The target is a plasmid mobilization protein from Flavobacteriaceae, possibly a single domain of it.

Target sequence: MKYSKEQRKLIAKKAIEEKNVAKTSAEYGLNQSTVYRYIEKLSNNDNRKNHLSISFTDKEYEKLVSKAKDLGYEKNYAYYIRKMLFDKDRIMVNPKVLIDELYLLRAELNKIGSNLNQVANYTNLLTKNNIVENSHTKELKDIQLNFEIKVNELKNAIDKTLEKV

Starting binder: MSSSFDLFSEELSEARRELAEAFRKYVELFLEGPFPSLSPEMRREAESVLERLERYKEDENATLSELVRLIKDFLAAANRDDARQARQ

Computed backbone of the complex, before any changes:
Amino acid sequence: MKYSKEQRKLIAKKAIEEKNVAKTSAEYGLNQSTVYRYIEKLSNNDNRKNHLSISFTDKEYEKLVSKAKDLGYEKNYAYYIRKMLFDKDRIMVNPKVLIDELYLLRAELNKIGSNLNQVANYTNLLTKNNIVENSHTKELKDIQLNFEIKVNELKNAIDKTLEKV
Amino acid sequence: MSSSFDLFSEELSEARRELAEAFRKYVELFLEGPFPSLSPEMRREAESVLERLERYKEDENATLSELVRLIKDFLAAANRDDARQARQ
Repeated sequence: MKYSKEQRKLIAKKAIEEKNVAKTSAEYGLNQSTVYRYIEKLSNNDNRKNHLSISFTDKEYEKLVSKAKDLGYEKNYAYYIRKMLFDKDRIMVNPKVLIDELYLLRAELNKIGSNLNQVANYTNLLTKNNIVENSHTKELKDIQLNFEIKVNELKNAIDKTLEKV
Repeated sequence: MSSSFDLFSEELSEARRELAEAFRKYVELFLEGPFPSLSPEMRREAESVLERLERYKEDENATLSELVRLIKDFLAAANRDDARQARQ
């Protein structure tokens, strides 16, 4: 290899700092693709360097999968494990906390639905006073109806999520 | 504690995106529609909300609670503006 591991990191840092891969490539006698690879490896290396292999019984594995799925970490078990071990503010977020947050959001969506109905009077007033032509009245009503439908669809999605908890 | 439940459910994530788009079209109704009596204050609010909504769509850390807050604040402003004009 032409450059050491530490030299490659310095080359990548310089290219990023100067925002000029072409100049850095020429300065160090490298193809630009090689410098882009150094930049990519720098990001990955700075994230995680230590590996641990862990074995589970079938019962332990099924429990891990079930817990990860319940919290939305399915297929990213390493991330889930790290969150459980090192994210002090998240410990221990149990289903009750998540359920309470979902109920709060659902209550806010109910208030939005109520407020939306009240704003509808503005559109009706414009129509009554012949300020808005009939063709525009249909477009206004369609947009308002679609917005109301999407609010209700989000409420339904929250309800479905609550049933799975 | 973050309201990131849409990251855990594909159904919630899709519903959130659809609501944001429907809300954008609703706010544009206040700006682009044939409303001759929209107050200057309400016009500024609608323009501000559209800018915040664009930032919301590009923010990878944006939450469902932030979208709900934007919608609530806009509808409250629109209701105050409606009430003012209706009393005339």

All structures and binding outcomes here are computed predictions, and none has been tested by experiment.

Trial 1 makes F5L, F8P, F30L and K72R in the starting binder, our initial reference. F5 lies against the target's L98, E101 and L102, K72 pairs with E108, F30 grazes V119, and F8 has no regular partner (throughout, residues numbered above 88 are the target's). The result is a large predicted loss. The variant cannot be placed reliably, so one can only suspect that proline disrupts the first helix.

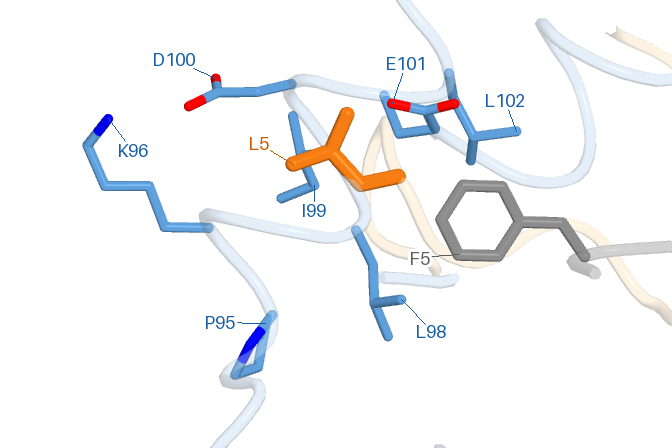
F5L overlaid on the reference pose near L98, E101 and L102, with the old side chain gray, the new one orange and target residues blue. Dashes in these pictures mark polar contacts in a single prediction; some don't hold up in repeat predictions, and the text doesn't count them.

Trial 2 combines Y26K, P36M, L64Y and I71A. Y26 sits among L116, I143, Q144 and F147, P36 skims I131, L64 meets L105 and L154, and I71 meets I112 and F147. Binding is predicted to weaken sharply. Again no dependable pose emerges, plausibly because several nonpolar contacts are disturbed together.

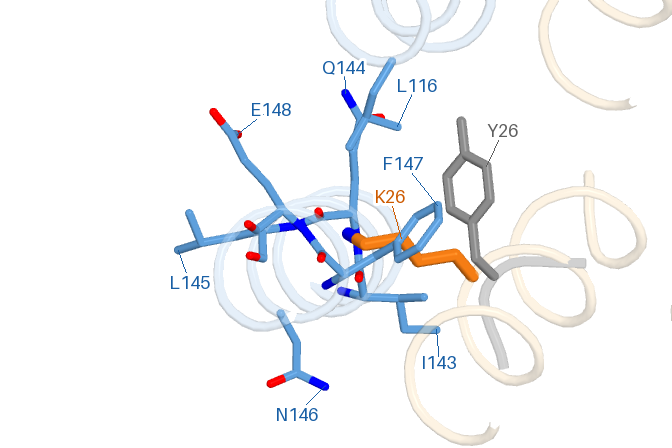
Y26K overlaid on the reference pose near L116, I143, Q144 and F147.

Trial 3 pairs F30L, at the light contact with V119, with A86L, at a position without a partner. The predicted effect is strongly negative. L30 reaches L126 and L140, while L86 finds nothing. The binder's Y26 moves off L116 and F147, which may outweigh its new contacts.

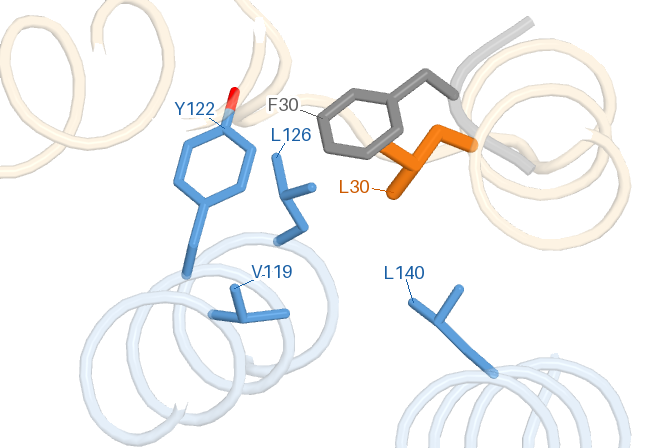
F30L with V119, Y122, L126 and L140.

Trial 4 makes V68F and K72N in helix 4, where both old residues touch E108 and I112 and the lysine forms a salt bridge to E108. The pair is predicted to strengthen binding and becomes the reference. F68 additionally reaches L105, L109 and L154, and N72 hydrogen-bonds to N115. Fuller coverage of that hydrophobic patch and the new bond probably repay the lost salt bridge.

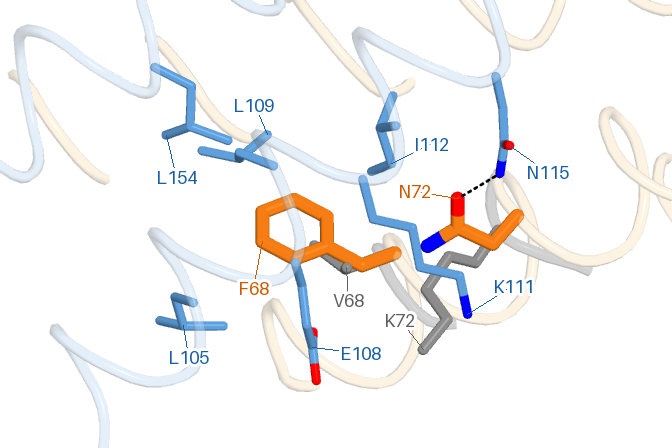
V68F and K72N with L105, E108, L109, I112, N115 and L154.

Trial 5 tries R16Q, F68L and L75F. R16 brushes L154, F68 covers the patch just described, and L75 rests on N115, L116 and V119. A large loss is predicted. Q16 and L68 both miss L154, while F75 extends to I112 and F147. The binder's Y26 loses F147, perhaps crowded out by the new ring.

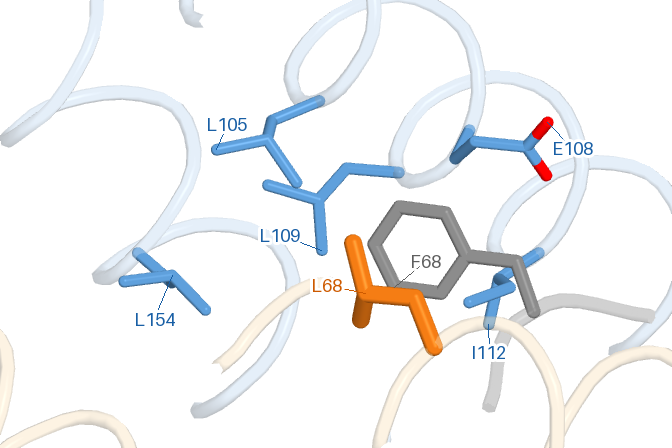
F68L with L105, L109, I112 and L154.

Trial 6 brings A15H, L19D and S65W. A15 touches L154, L19 nestles against F147, K150 and V151, and S65 lies at the edge of E101, L105 and E108. The set is predicted to be highly deleterious. With no trustworthy pose the cause is uncertain, though burying aspartate against phenylalanine and valine should be costly.

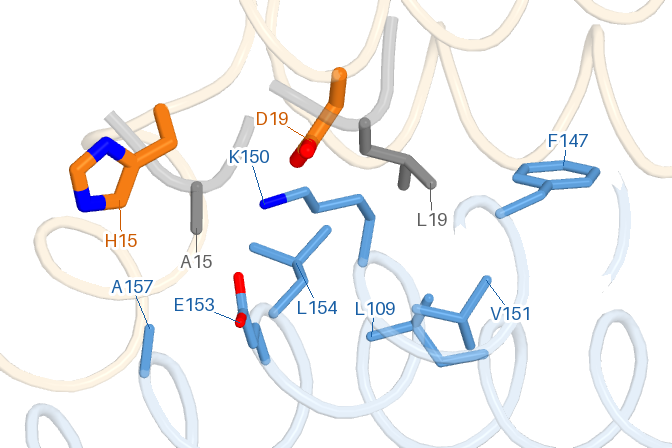
L19D and A15H overlaid on the reference pose near F147, K150, V151 and L154.

Trial 7 makes L12W, Y26F and F68L. L12 contacts A157 and I158, Y26 holds its site by F147, and F68 reaches L154. Predicted binding weakens greatly. W12 adds L154, F26 keeps the tyrosine's partners and adds V119, and L68 drops L154. The salt bridge from the binder's E11 to K160 disappears, but the contacts hardly explain so large an effect.

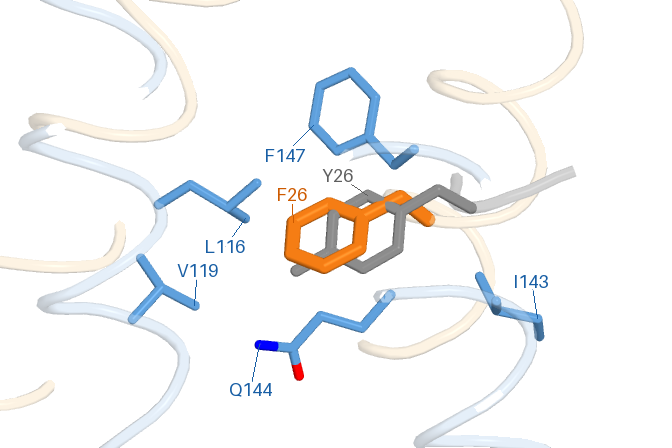
Y26F with L116, V119, I143, Q144 and F147.

Trial 8 replaces three alanines through A15R, A83R and A86L; only A15 has a partner, L154. This gives a predicted gain, and all three are carried forward. R15 lies along E153 and L154, L86 meets Y122, and R83 makes no lasting contact. The binder's N79 also gains hydrogen bonds to N115 and Q118. Longer side chains may usefully extend the interface, although A86L was also part of trial 3's loss.

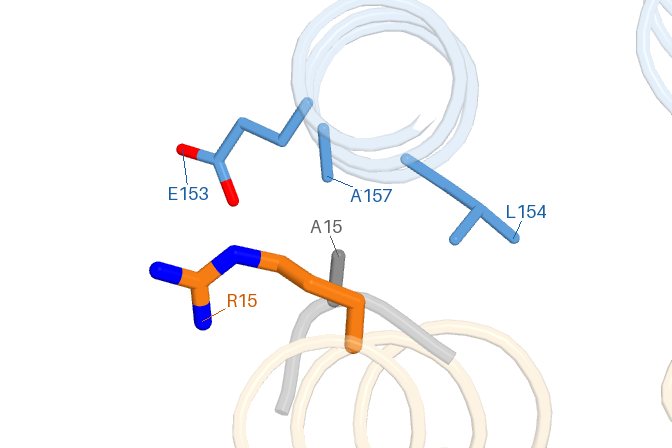
A15R with E153, L154 and A157.

Trial 9 combines F68W, on the L105 patch, with N79A, at the asparagine that bonds to Q118 and the backbone of N115 and V119. The predicted loss is large. The binder shifts, W68 loses L109 and L154, and A79 is left without a partner. Tryptophan may be too bulky, the hydrogen bonds may be needed, or both.

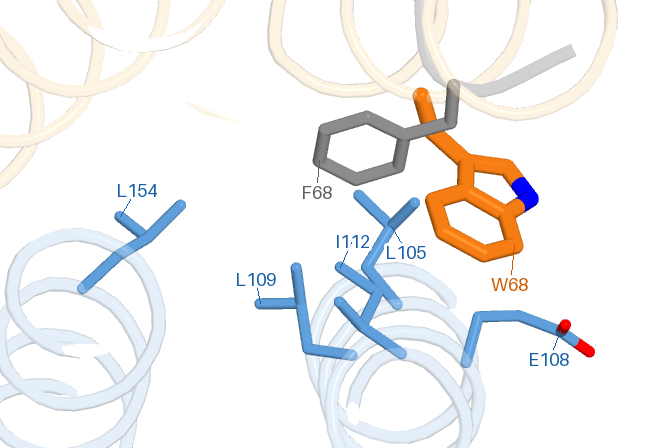
F68W with L105, L109, I112 and L154.

Trial 10 makes R15A, Y26H and L86A, where the old residues touch E153 and L154, the site by F147, and Y122, respectively. The predicted effect is heavily negative. A15 retains only L154, A86 loses Y122, and H26 gives up L116 and F147. Nonpolar contact shrinks in several places, which probably adds up.

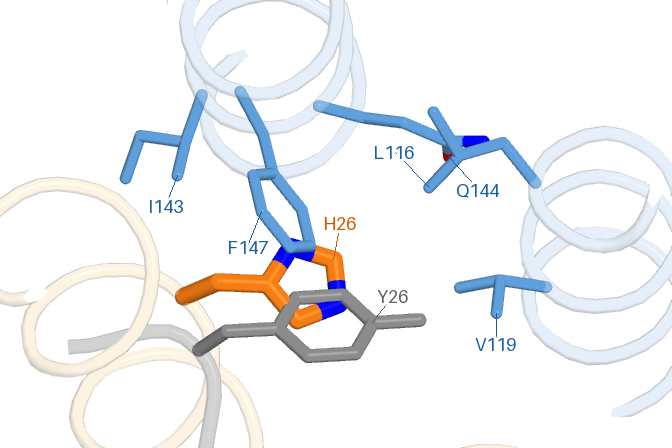
Y26H with L116, I143, Q144 and F147.

Trial 11 tests F68Y, on the L105 patch, and L75K, where leucine lies against N115 and L116. Together they are predicted to weaken binding severely. The pose moves: Y68 touches only K111 and I112, and K75 bonds to N115 but leaves L116. These hydrophobic sites likely accommodate a hydroxyl or a charge poorly.

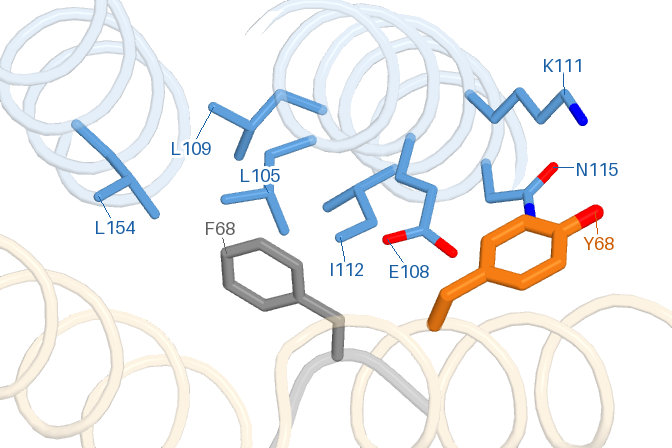
F68Y with L105, L109, K111, I112 and L154.

Trial 12 makes L29D, P34R, A78L and D82L. L29 touches L140 and I143, P34 touches V132 and H136, A78 just reaches V119, and D82 lies on Y122. The combination is predicted to be beneficial and becomes the reference. Both new leucines settle on V119, and L82 keeps Y122, while D29 and R34 make less contact than their predecessors. The binder's Y26 gains a hydrogen bond to Q144. Better burial of V119 is a plausible cause, though no substitution is isolated.

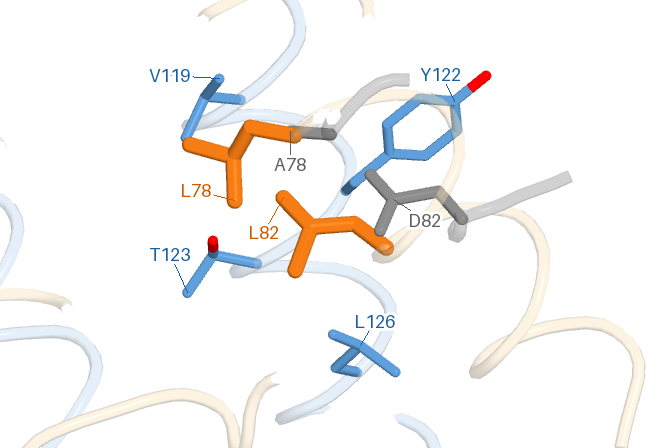
D82L and A78L with V119 and Y122.

Trial 13 pairs E18D with L19K. E18 forms a salt bridge with K150, and L19 contacts F147, K150 and V151. A loss is predicted. D18 keeps the bridge and K19 forms another with E153, but abandons F147 and V151. The extra ion pair apparently cannot replace that hydrophobic contact.

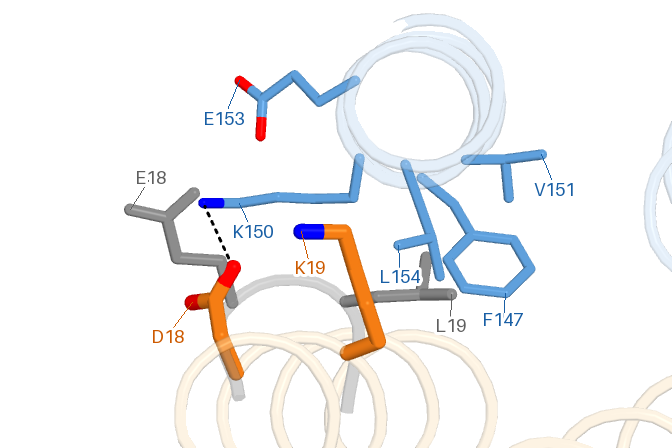
L19K and E18D with F147, K150, V151 and E153.

Trial 14 tries E18Q, R34P, F68L and L86M. E18 pairs with K150, R34 grazes H136, F68 covers its patch, and L86 now spans Y122, L125 and L126. The set is predicted to be neutral, and the reference stands. Q18 loses the salt bridge but also a repulsion from E153, P34 rests on H136, M86 keeps all three partners, and L68 misses only L154. So F68L can be tolerated, and may not account for the losses in trials 5 and 7.

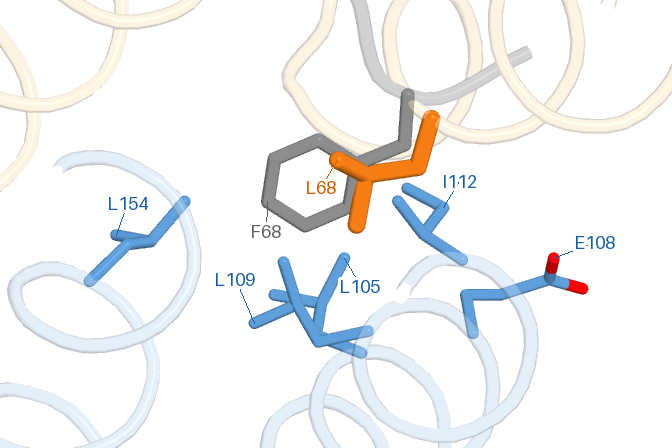
F68L with L105, L109, I112 and L154.

Trial 15 makes L12F, beside A157 and I158, and Y26A, at the tyrosine that bonds to Q144 and touches L116, I143 and F147. These are predicted to weaken binding. F12 adds L154 and T161, whereas A26 scarcely reaches I143. Emptying the tyrosine's site seems the likelier cause.

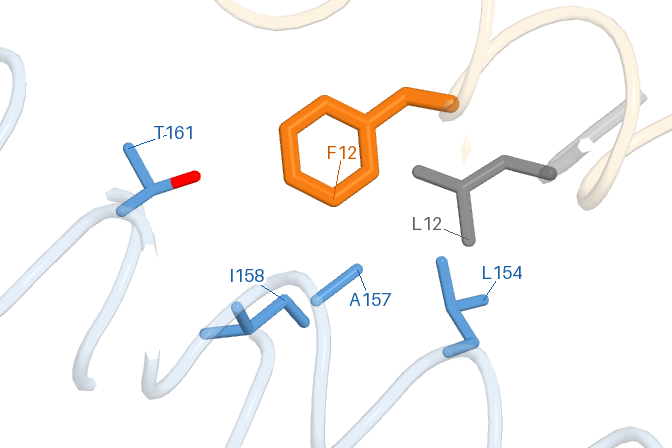
L12F with L154, A157, I158 and T161.

Trial 16 combines F23N, F35S and L64K. F23 touches F147, the loop residue F35 covers H136, E139, L140 and I143, and L64 meets L105 and L154. The predicted effect is negative. N23 stays on F147, but S35 and K64 keep only glancing contacts, presumably leaving hydrophobic surface uncovered.

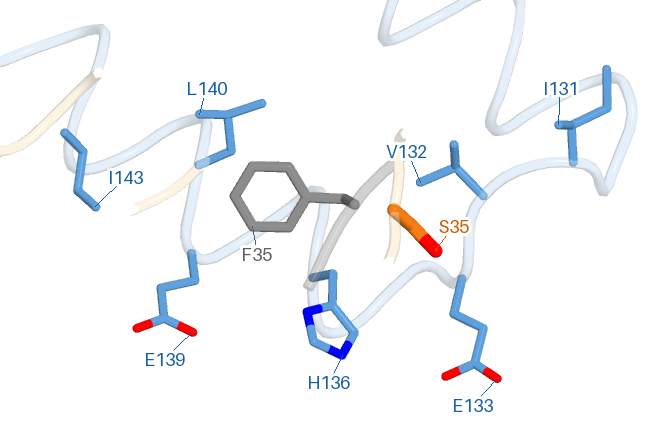
F35S with H136, E139, L140 and I143.

Trial 17 makes A22M, F30W, L64F and I71L. A22 faces F147 and K150, F30 faces L140, L64 faces L105 and L154, and I71 faces I112 and F147. The outcome is a predicted loss. All four keep their partners, with M22 adding N146 and W30 adding V119. However, the binder's L19 loses K150 and V151, so the added bulk may disturb a close fit.

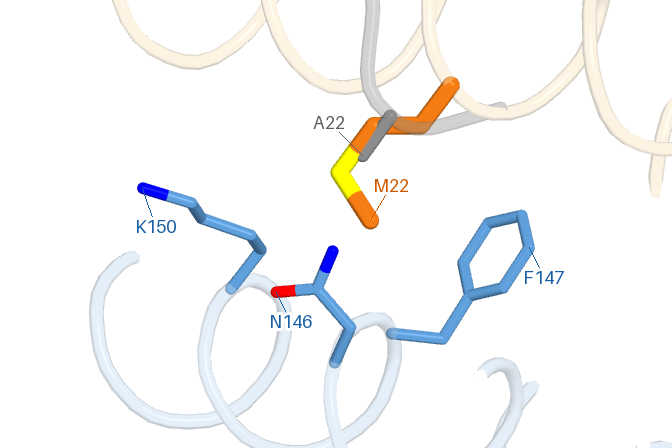
A22M with N146, F147 and K150.

Trial 18 tries F68I, R83Y and Q85V. F68 spans its patch, R83 now touches Y122, and Q85 skims L126 and I131. Predicted binding is essentially unchanged, so the reference stays. I68 loses L105 and L154, Y83 keeps Y122, and V85 settles on L126, perhaps offsetting the smaller side chain at 68.

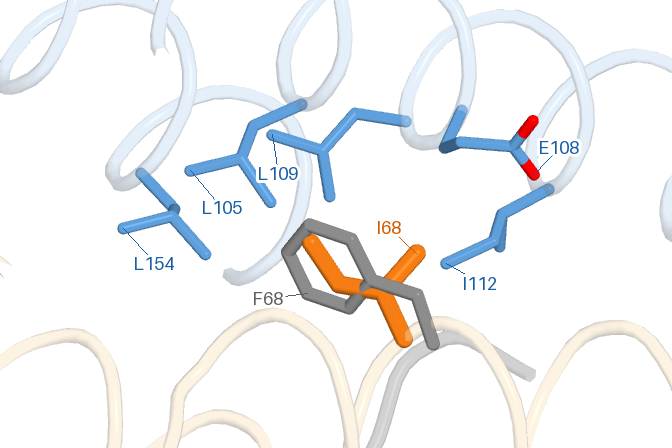
F68I with L105, L109, I112 and L154.

The best design is therefore that of trial 12, carrying A15R, L29D, P34R, V68F, K72N, A78L, D82L, A83R and A86L. It has a confidently modelled interface and a large predicted gain over the start.

Final binder: MSSSFDLFSEELSERRRELAEAFRKYVEDFLEGRFPSLSPEMRREAESVLERLERYKEDENATLSELFRLINDFLAALNRDLRRQLRQ

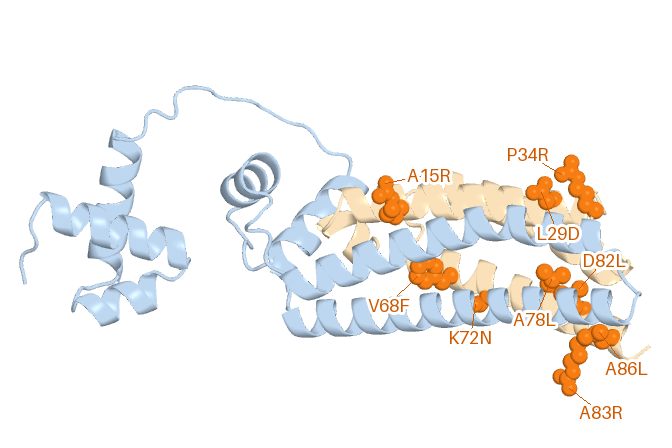
The whole final complex, with the target pale blue, the binder pale orange and side chains that differ from the start as orange spheres.

The predictions favor a binder that covers the target's long hydrophobic helical surface, although substitutions always came in groups and individual preferences remain inferences. Along the binder's helix 2, they favor leucine at 19 against F147 and V151, a small residue at 22, and tyrosine at 26 between L116 and Q144, followed by phenylalanine at loop position 35 over L140. On helix 4, they favor nonpolar residues at 64, 71 and 75, phenylalanine at 68 (leucine and isoleucine appear tolerable), and leucines at 78, 82 and 86 along the stretch from V119 to L126. Polar groups suit places where they have partners: asparagines at 72 and 79 near N115, and arginine at 15 beside E153. The predictions disfavor charged or small polar residues at the hydrophobic contacts of 19, 35, 64 and 75, replacement of Y26, tryptophan or tyrosine at 68, and extra bulk where the fit is already close.